# Nanobody variants against a DUF2087 domain-containing protein

The target is a DUF2087 domain-containing protein.

Target sequence: MTIDRFFKEGKLLTIPRKTKDKELIFDYLSTQFSEEKSYTEKEVNEILKAFYPDYAILRRFLVDHHYLIRDAYGKSYQKNTEKISK

Starting nanobody, numbered sequentially along the chain: EVQLVESGGGLVKPGGSLRLSCAASGFTFSTYGMAWFRQAPGKEREFVSAINIVSYPHYVDSVKGRFTISRDNAKNSLYLQMNSLRAEDTAVYYCAASPEFTYRPSKYLYWGQGTLVTVSS

Modelled complex:
């Protein structure tokens, strides 16, 4: 099972409805973030914008599914090292 | 077979500039994170800079504001623009490739042979 069918030329075509397919895509997107850096929301958006025009929905999914951790004040994001599975 | 070939090293005075290049072949360059590491004589190899597949960069603190990493996926090439060079930047600089965006050398699958940068009066 690959994610290639959801991408064209490095861009995400659509966000799939099935949870299993979403997890594959978000696992992939998480590899574009370093565990050693804290990111502002603008920096997170810059990375995600390269993949999909509605980058805010990608950011929401990454936080809601625990790939990124947002601090209590909403000022920074960090990669969740306990979510790394591959 | 995979090859990473660095070039652009040389002798430069403090405050000067150099531009390093790394030509990549034998793998799908556009899907790999790329990095520069360096090793000074008698020291361990250290992280300098990395860039992910969408050209987002990360730098070690000592080079921020002086070095700029970039990539050109159409040319399978990685670059490092080094400005305001200091004696402590003297090292062999290595190009490296990983599926991950990371500073950890153990995560890098492919390495170049290195190019020597000497910063001296």
């Amino acid at each position: 099972m690959t994610i290639d069918r959801f991408f064209k030329e490095g861009k995400l075509l659509t966000i799939p409805r099935k949870t299993k397919d979403k997890e594959l895509i978000f696992d992939y997107l998480s590899t574009q973030f370093s565990e050693e850096k804290s990111y502002t929301e603008k920096e997170v958006n810059e990375i995600l914008k390269a993949f999909y025009p509605d980058y805010a929905i990608l950011r929401r999914f990454l936080v809601d599914h625990h790939y990124l951790i947002r601090d209590a004040y909403g000022k920074s994001y960090q990669k969740n090292t306990e979510k790394i599975s591959k | 077979e995979v090859q990473l070939v660095e070039s652009g090293g040389g002798l430069v005075k403090p405050g000067g500039s150099l531009r390093l290049s790394c030509a990549a072949s034998g793998f799908t360059f556009s899907t790999y994170g790329m990095a520069w590491f360096r090793q000074a004589p008698g020291k361990e190899r250290e992280f300098v800079s990395a860039i992910n597949i969408v050209s987002y960069p990360h730098y070690v603190d000592s080079v921020k504001g002086r070095f700029t990493i970039s990539r050109d996926n159409a040319k399978n090439s990685l670059y490092l623009q080094m400005n305001s060079l200091r004696a402590e930047d003297t090292a062999v600089y290595y190009c490296a490739a990983s599926p991950e965006f990371t500073y950890r050398p153990s995560k890098y699958l492919y390495w170049g042979q290195g190019t020597l940068v000497t910063v001296s009066s």

All structures and effects on binding described here are computed predictions, and none has been measured.

## Side chains of CDR2 and CDR3

With isoleucine in place of Val54, in the binder's CDR2, predicted affinity decreases. Valine sits against a hydrophobic helical patch formed by target Ile47, Ala50 and Phe51, whereas the mutant cannot be placed reliably on the target. Isoleucine is just one carbon larger, which suggests that the patch has little room to spare.

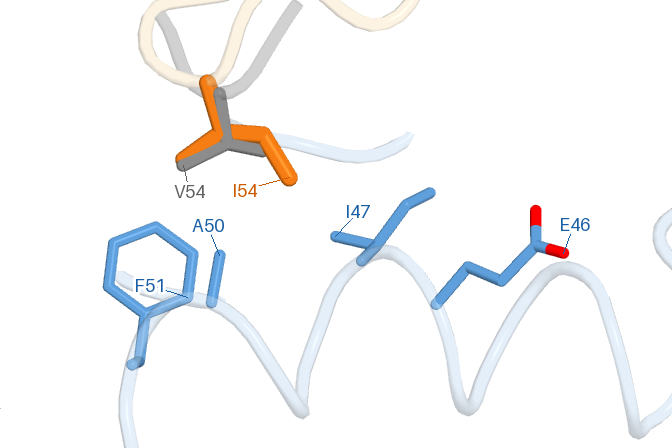
Isoleucine in place of Val54 near target Ile47, Ala50 and Phe51, with the old side chain gray, the new one orange and target residues blue. These views use one predicted model apiece and draw its polar contacts as dashes; a bond that most other predictions lack is treated as absent in the text.

Aspartate in place of Glu100, in CDR3, leaves predicted affinity essentially unchanged. Either acid only grazes target Thr31. The backbone of binder Tyr103 gains a hydrogen bond to target Glu36 without evident benefit, and the starting design is retained.

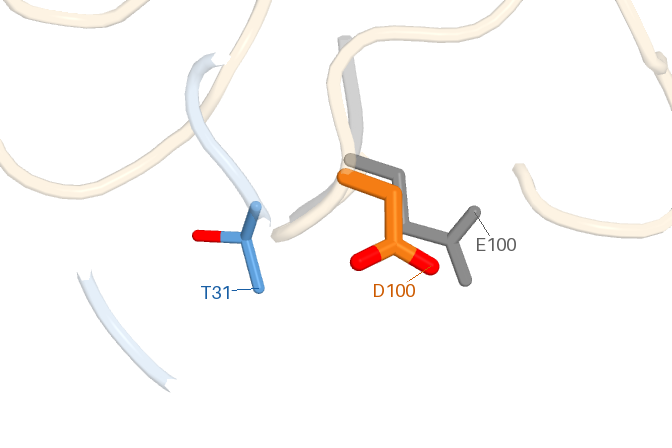
Aspartate in place of Glu100, beside target Thr31.

A mutant with serine in place of Tyr56 and tryptophan in place of Phe101 is disfavored by the calculation. In the starting design, Tyr56 lies against target Lys37, Tyr39, Glu43 and Ile47, while Phe101 covers target Gln32, Phe33 and Ser34. The mutant has no dependable binding mode, and either removing the first ring or enlarging the second could be responsible.

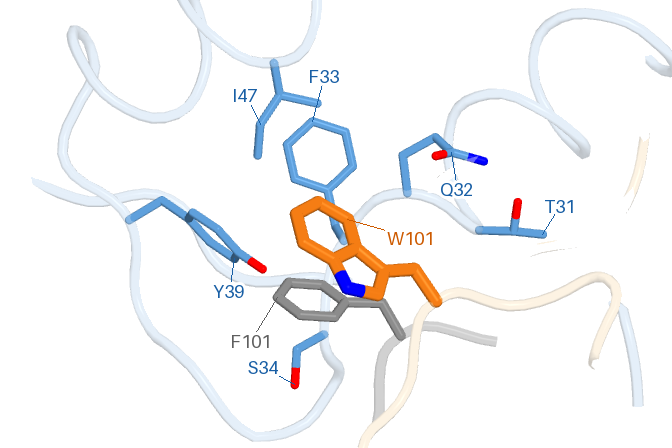
Tryptophan in place of Phe101, with target Gln32, Phe33 and Ser34.

Methionine in place of Val54 decreases predicted affinity, and the modelled complex becomes uncertain. Like isoleucine, methionine is nonpolar and longer than valine. The patch around target Ala50 therefore appears to select for compact shape as well as hydrophobicity.

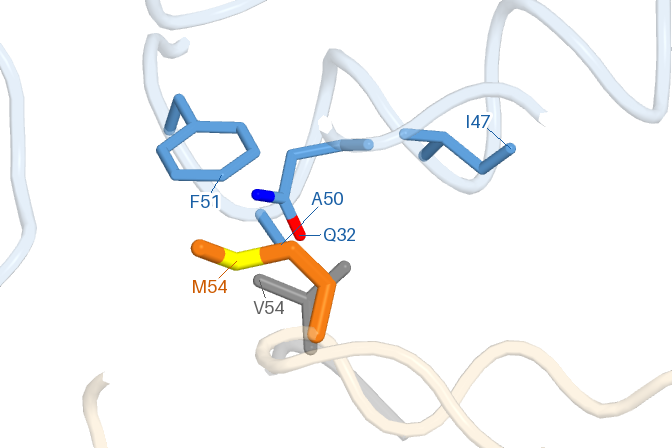
Methionine in place of Val54, overlaid on the earlier design's pose near target Ile47, Ala50 and Phe51.

Threonine in place of Pro57, combined with glutamate in place of Tyr103, is disfavored by the calculation. Binder Pro57 has no persistent target contact, Tyr103 rests on target Glu36, and the mutant's placement is unresolved. A new carboxylate beside Glu36 could be repelled, and losing proline could loosen CDR2, but the two effects are not separated.

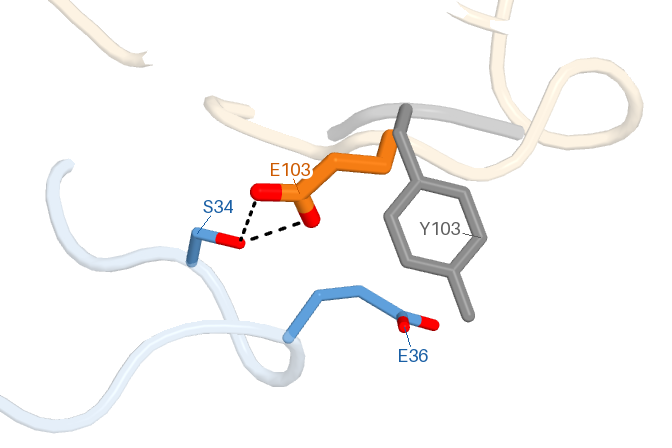
Glutamate in place of Tyr103, with target Ser34 and Glu36.

With phenylalanine in place of Tyr56, predicted affinity increases. Removing the hydroxyl gives up a hydrogen bond to target Glu43, yet the ring keeps its packing partners and also reaches target Glu46. The position seems to depend on the ring itself, and the hydrogen bond may not repay the cost of stripping water from the hydroxyl. This mutant becomes the best design so far.

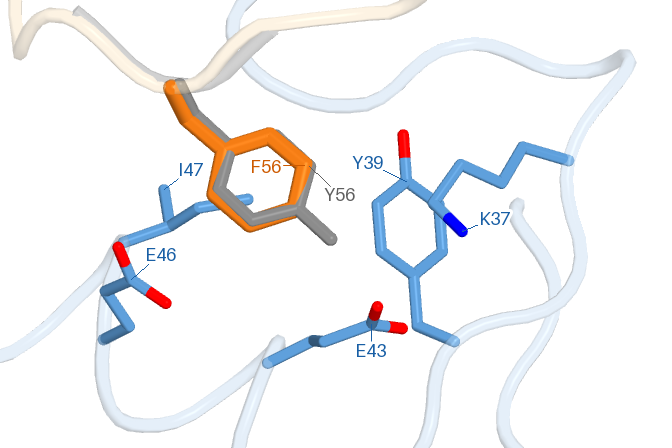
Phenylalanine in place of Tyr56, among target Lys37, Tyr39, Glu43, Glu46 and Ile47.

## Polar and aromatic contacts along target residues 31 to 47

Leucine in place of Asn52, in CDR2, sharply decreases predicted affinity relative to the Phe56 design. The asparagine forms a hydrogen bond to the backbone of target Gln32. Leucine is similar in size but has no polar group to offer, which may be why the mutant finds no well-defined position on the target.

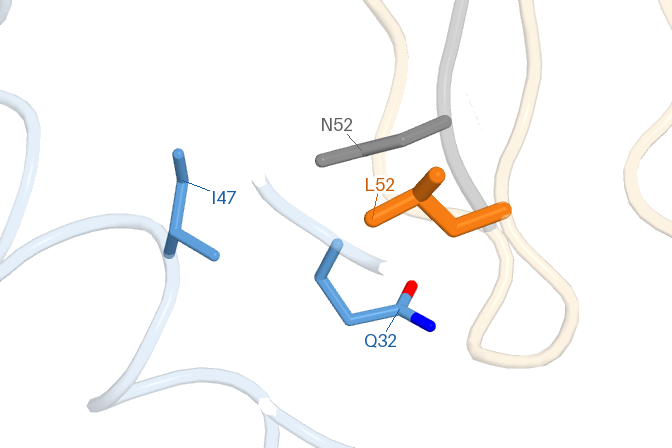
Leucine in place of Asn52, near target Gln32 and Ile47.

Pairing leucine in place of Asn52 with glycine in place of Phe56 is strongly disfavored by the calculation. The substitutions remove both the amide that bonds to target Gln32 and the ring that lies against target Tyr39 and Ile47, and no reliable complex emerges. Since leucine alone is already costly, glycine's share is unknown.

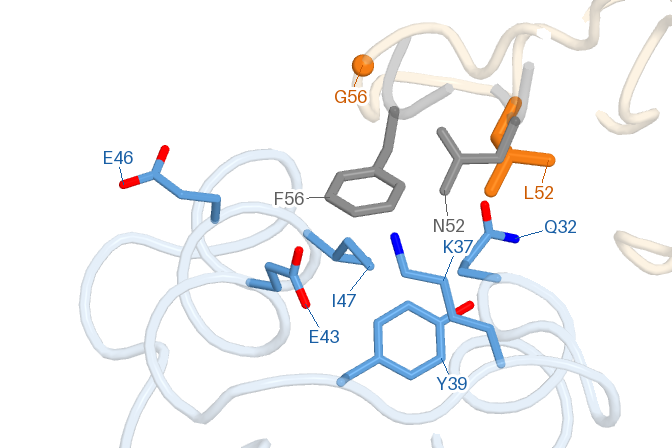
Leucine in place of Asn52 and glycine in place of Phe56, with target Gln32, Tyr39 and Ile47.

For leucine in place of Glu100 together with alanine in place of Arg104, the decrease in predicted affinity is large. Binder Glu100 makes only marginal contact with target Thr31, whereas Arg104 forms salt bridges with Glu35 and Glu36 in a target loop. Lost charge pairing is a plausible cause, although neither substitution is tested alone and the mutant's geometry is uncertain.

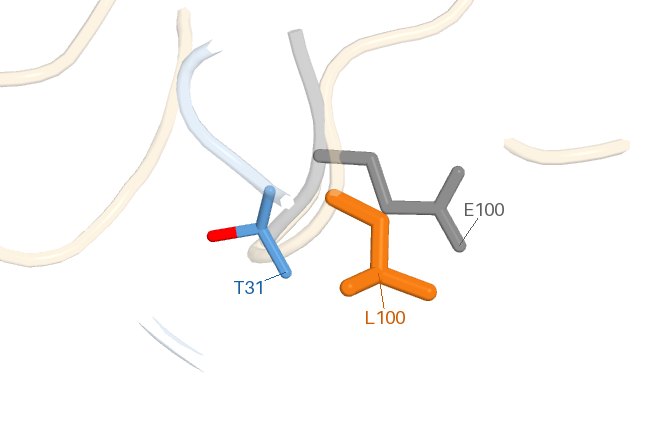
Leucine in place of Glu100, superimposed on the earlier design's pose beside target Thr31.

The mutant with histidine in place of Phe56 is disfavored by the calculation. Histidine forms a hydrogen bond to target Lys37 and still leans on target Ile47, but it loses the packing against target Tyr39, Glu43 and Glu46. As in the comparison with tyrosine, broad contact from a nonpolar ring appears to be worth more here than a hydrogen bond.

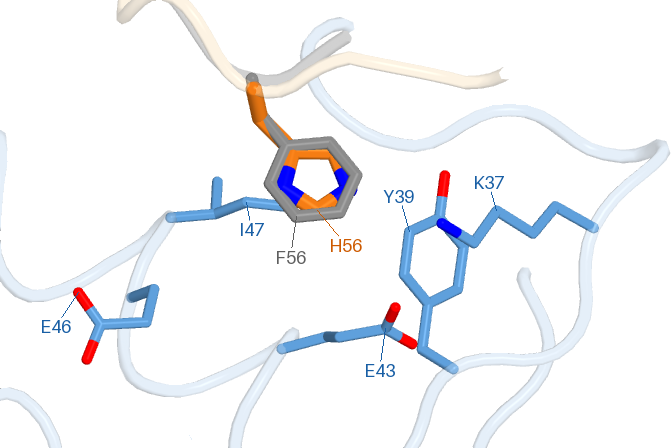
Histidine in place of Phe56, among target Lys37, Tyr39, Glu43, Glu46 and Ile47.

Serine in place of Asn52 and tryptophan in place of Phe101 together decrease predicted affinity steeply. In the best design so far, Asn52 bonds to target Gln32, while Phe101 covers target residues 32 to 34 and shares a backbone-to-backbone hydrogen bond with target Thr31. Both substitutions thus face the same stretch, but the mutant is modelled too uncertainly to show which contacts survive.

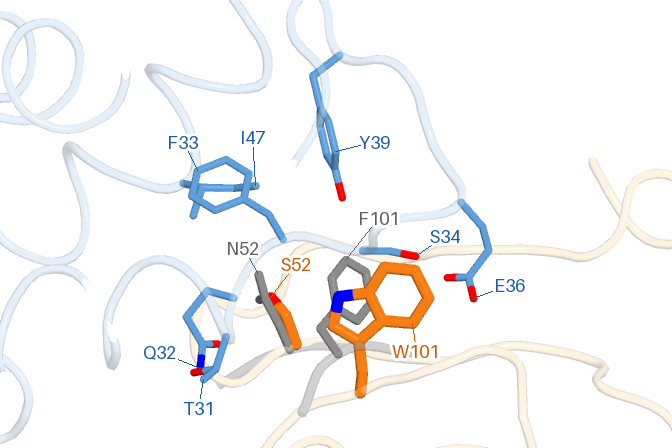
Serine in place of Asn52 and tryptophan in place of Phe101, overlaid on the earlier design's pose along target Thr31 to Ser34.

On its own, serine in place of Asn52 is strongly disfavored by the calculation, so the preceding loss does not require tryptophan. The binding mode is again unresolved. Serine is polar but probably too short to reach the backbone of target Gln32. Taken with the leucine result, this suggests that both the length and the amide of asparagine matter.

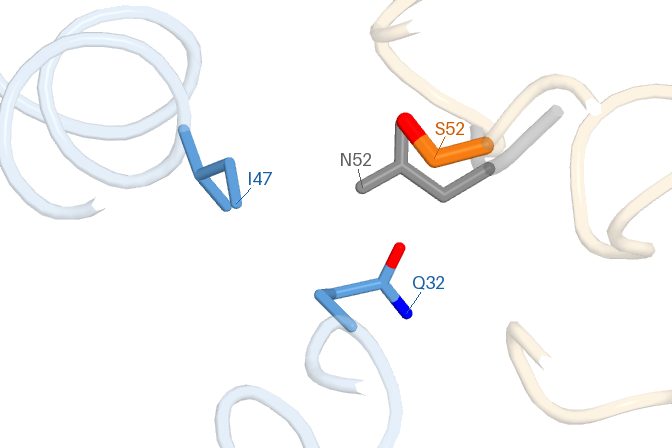
Serine in place of Asn52, near target Gln32 and Ile47.

## The CDR loops around target Gln32 and Phe51

With proline in place of Gly33 in CDR1 and valine in place of Ile53 in CDR2, predicted affinity increases greatly. Glycine has no lasting target contact, while proline brushes target Thr31 and Gln32. Valine preserves isoleucine's backbone hydrogen bond to target Gln32 and its packing against target Gln32 and Phe51. Elsewhere, binder Glu100 settles against target Thr31, and binder His58 loses contact with target Lys37.

These modest shifts do not readily explain so large a gain. Proline may stiffen CDR1 and valine may fit more neatly, but neither can be credited separately. Both are carried forward with Phe56.

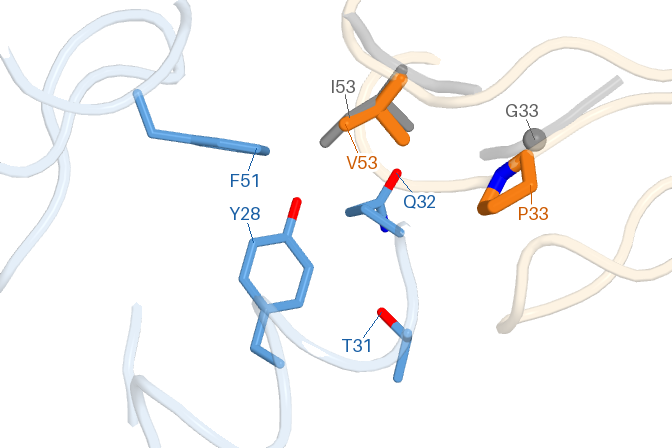
Proline in place of Gly33 and valine in place of Ile53, with target Tyr28, Thr31, Gln32 and Phe51.

Asparagine in place of Lys107, in CDR3, decreases predicted affinity from this new level. Neither side chain engages the target consistently, so the contacts leave the result unexplained.

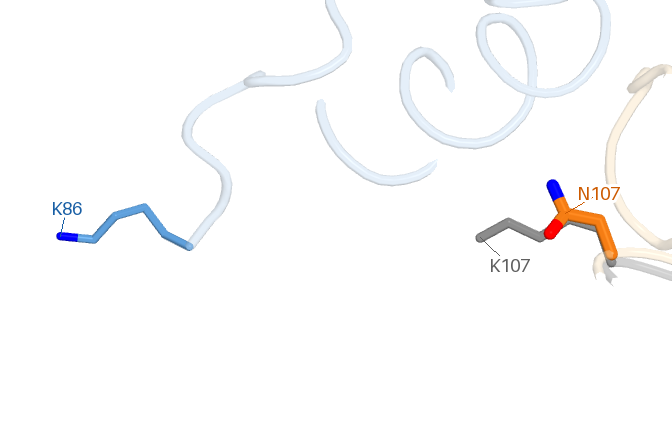
Asparagine in place of Lys107, shown with target Lys86.

A mutant carrying methionine in place of Val54 and lysine in place of Thr102 is heavily disfavored by the calculation. It gives up the compact valine on the hydrophobic patch and a CDR3 hydroxyl side chain at a position that hydrogen-bonds to target Glu36, and it cannot be positioned with confidence. Methionine was unfavorable in the starting design, but either substitution could contribute here.

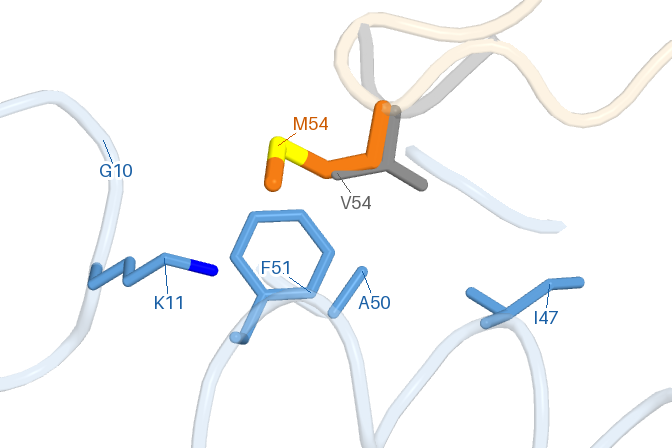
Methionine in place of Val54, with target Ile47, Ala50 and Phe51.

## CDR3 and target residues 31 to 36

Threonine in place of Phe101 is favored by the calculation. It gives up the ring's contacts with target Phe33 and Ser34 but still lies against target Gln32. The backbone-to-backbone hydrogen bond with target Thr31 remains, and the new side chain also bonds to that residue's backbone. Binder His58 meanwhile regains contact with target Lys37 and forms a hydrogen bond to target Tyr39. A small polar residue may let both loops seat better, and this mutant becomes the best design so far.

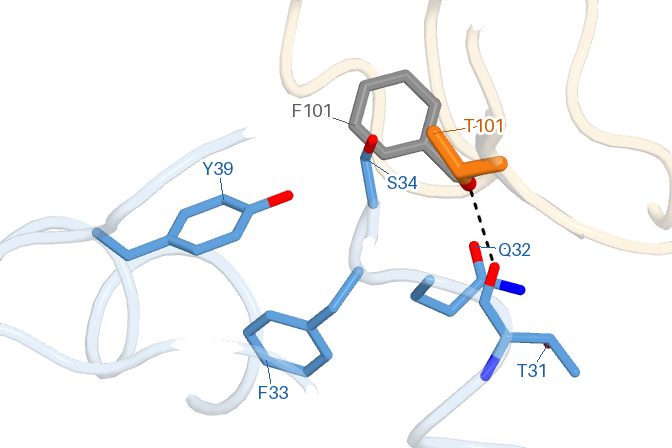
Threonine in place of Phe101, with target Thr31, Gln32, Phe33, Ser34 and Tyr39.

With lysine in place of Thr102, predicted affinity decreases sharply. The hydrogen bond to target Glu36 is exchanged for a salt bridge with target Glu35. Further salt bridges link binder Glu100 to target Lys79 and binder Arg104 to target Glu36, while binder Phe56 loses its packing against target Tyr39. The long side chain may shift the interface in a way that the added charge pairs cannot offset.

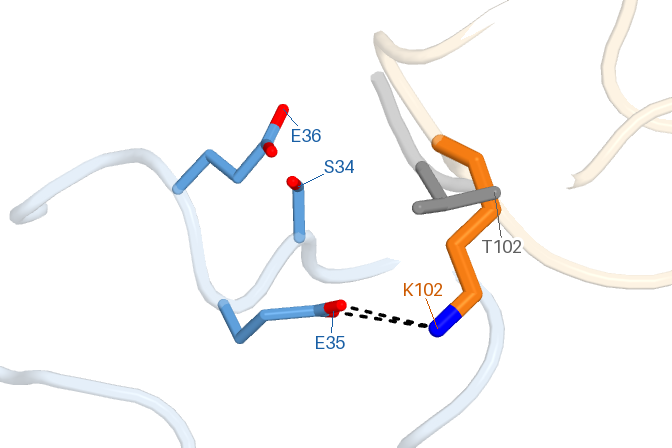
Lysine in place of Thr102, beside target Ser34, Glu35 and Glu36.

## The whole interface

The best design overall carries proline in place of Gly33, valine in place of Ile53, phenylalanine in place of Tyr56 and threonine in place of Phe101. Its predicted affinity is far above that of the starting nanobody, and its interface is modelled with confidence.

Final sequence: EVQLVESGGGLVKPGGSLRLSCAASGFTFSTYPMAWFRQAPGKEREFVSAINVVSFPHYVDSVKGRFTISRDNAKNSLYLQMNSLRAEDTAVYYCAASPETTYRPSKYLYWGQGTLVTVSS

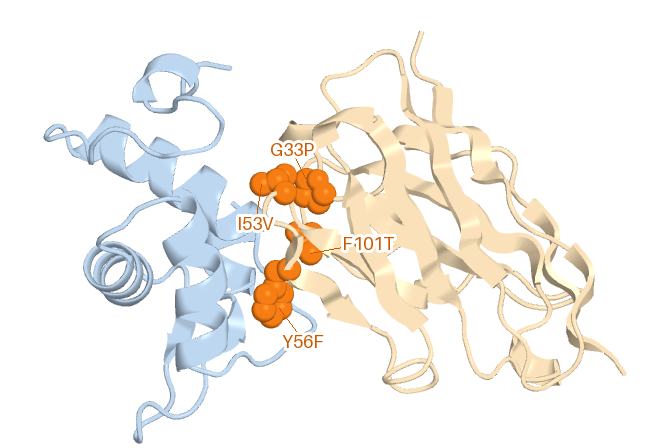
The final complex, with the target pale blue, the binder pale orange and side chains that differ from the start as orange spheres.

In CDR2, the predictions favor asparagine at position 52 to bond with the backbone of target Gln32, a compact valine at 54 against target Ile47, Ala50 and Phe51, and a nonpolar aromatic ring at 56 beside target Tyr39 and Ile47. Binder His58 adds contacts next to that ring. Valine at 53 and proline at 33 in CDR1 are favored as a pair.

In CDR3, they favor small hydrogen-bonding side chains, with threonine at 101 addressing the backbone of target Thr31 and threonine at 102 addressing target Glu36. Binder Tyr103 and Arg104 complete the contact with this acidic loop through packing and a salt bridge, although their importance is tested only in double mutants.

The predictions argue against leucine or serine at binder position 52, larger aliphatic side chains at 54, more polar rings at 56, lysine at 102 and asparagine at 107. On this surface, an added hydrogen bond or salt bridge does not by itself raise predicted affinity, and the fit of the side chain appears to matter at least as much.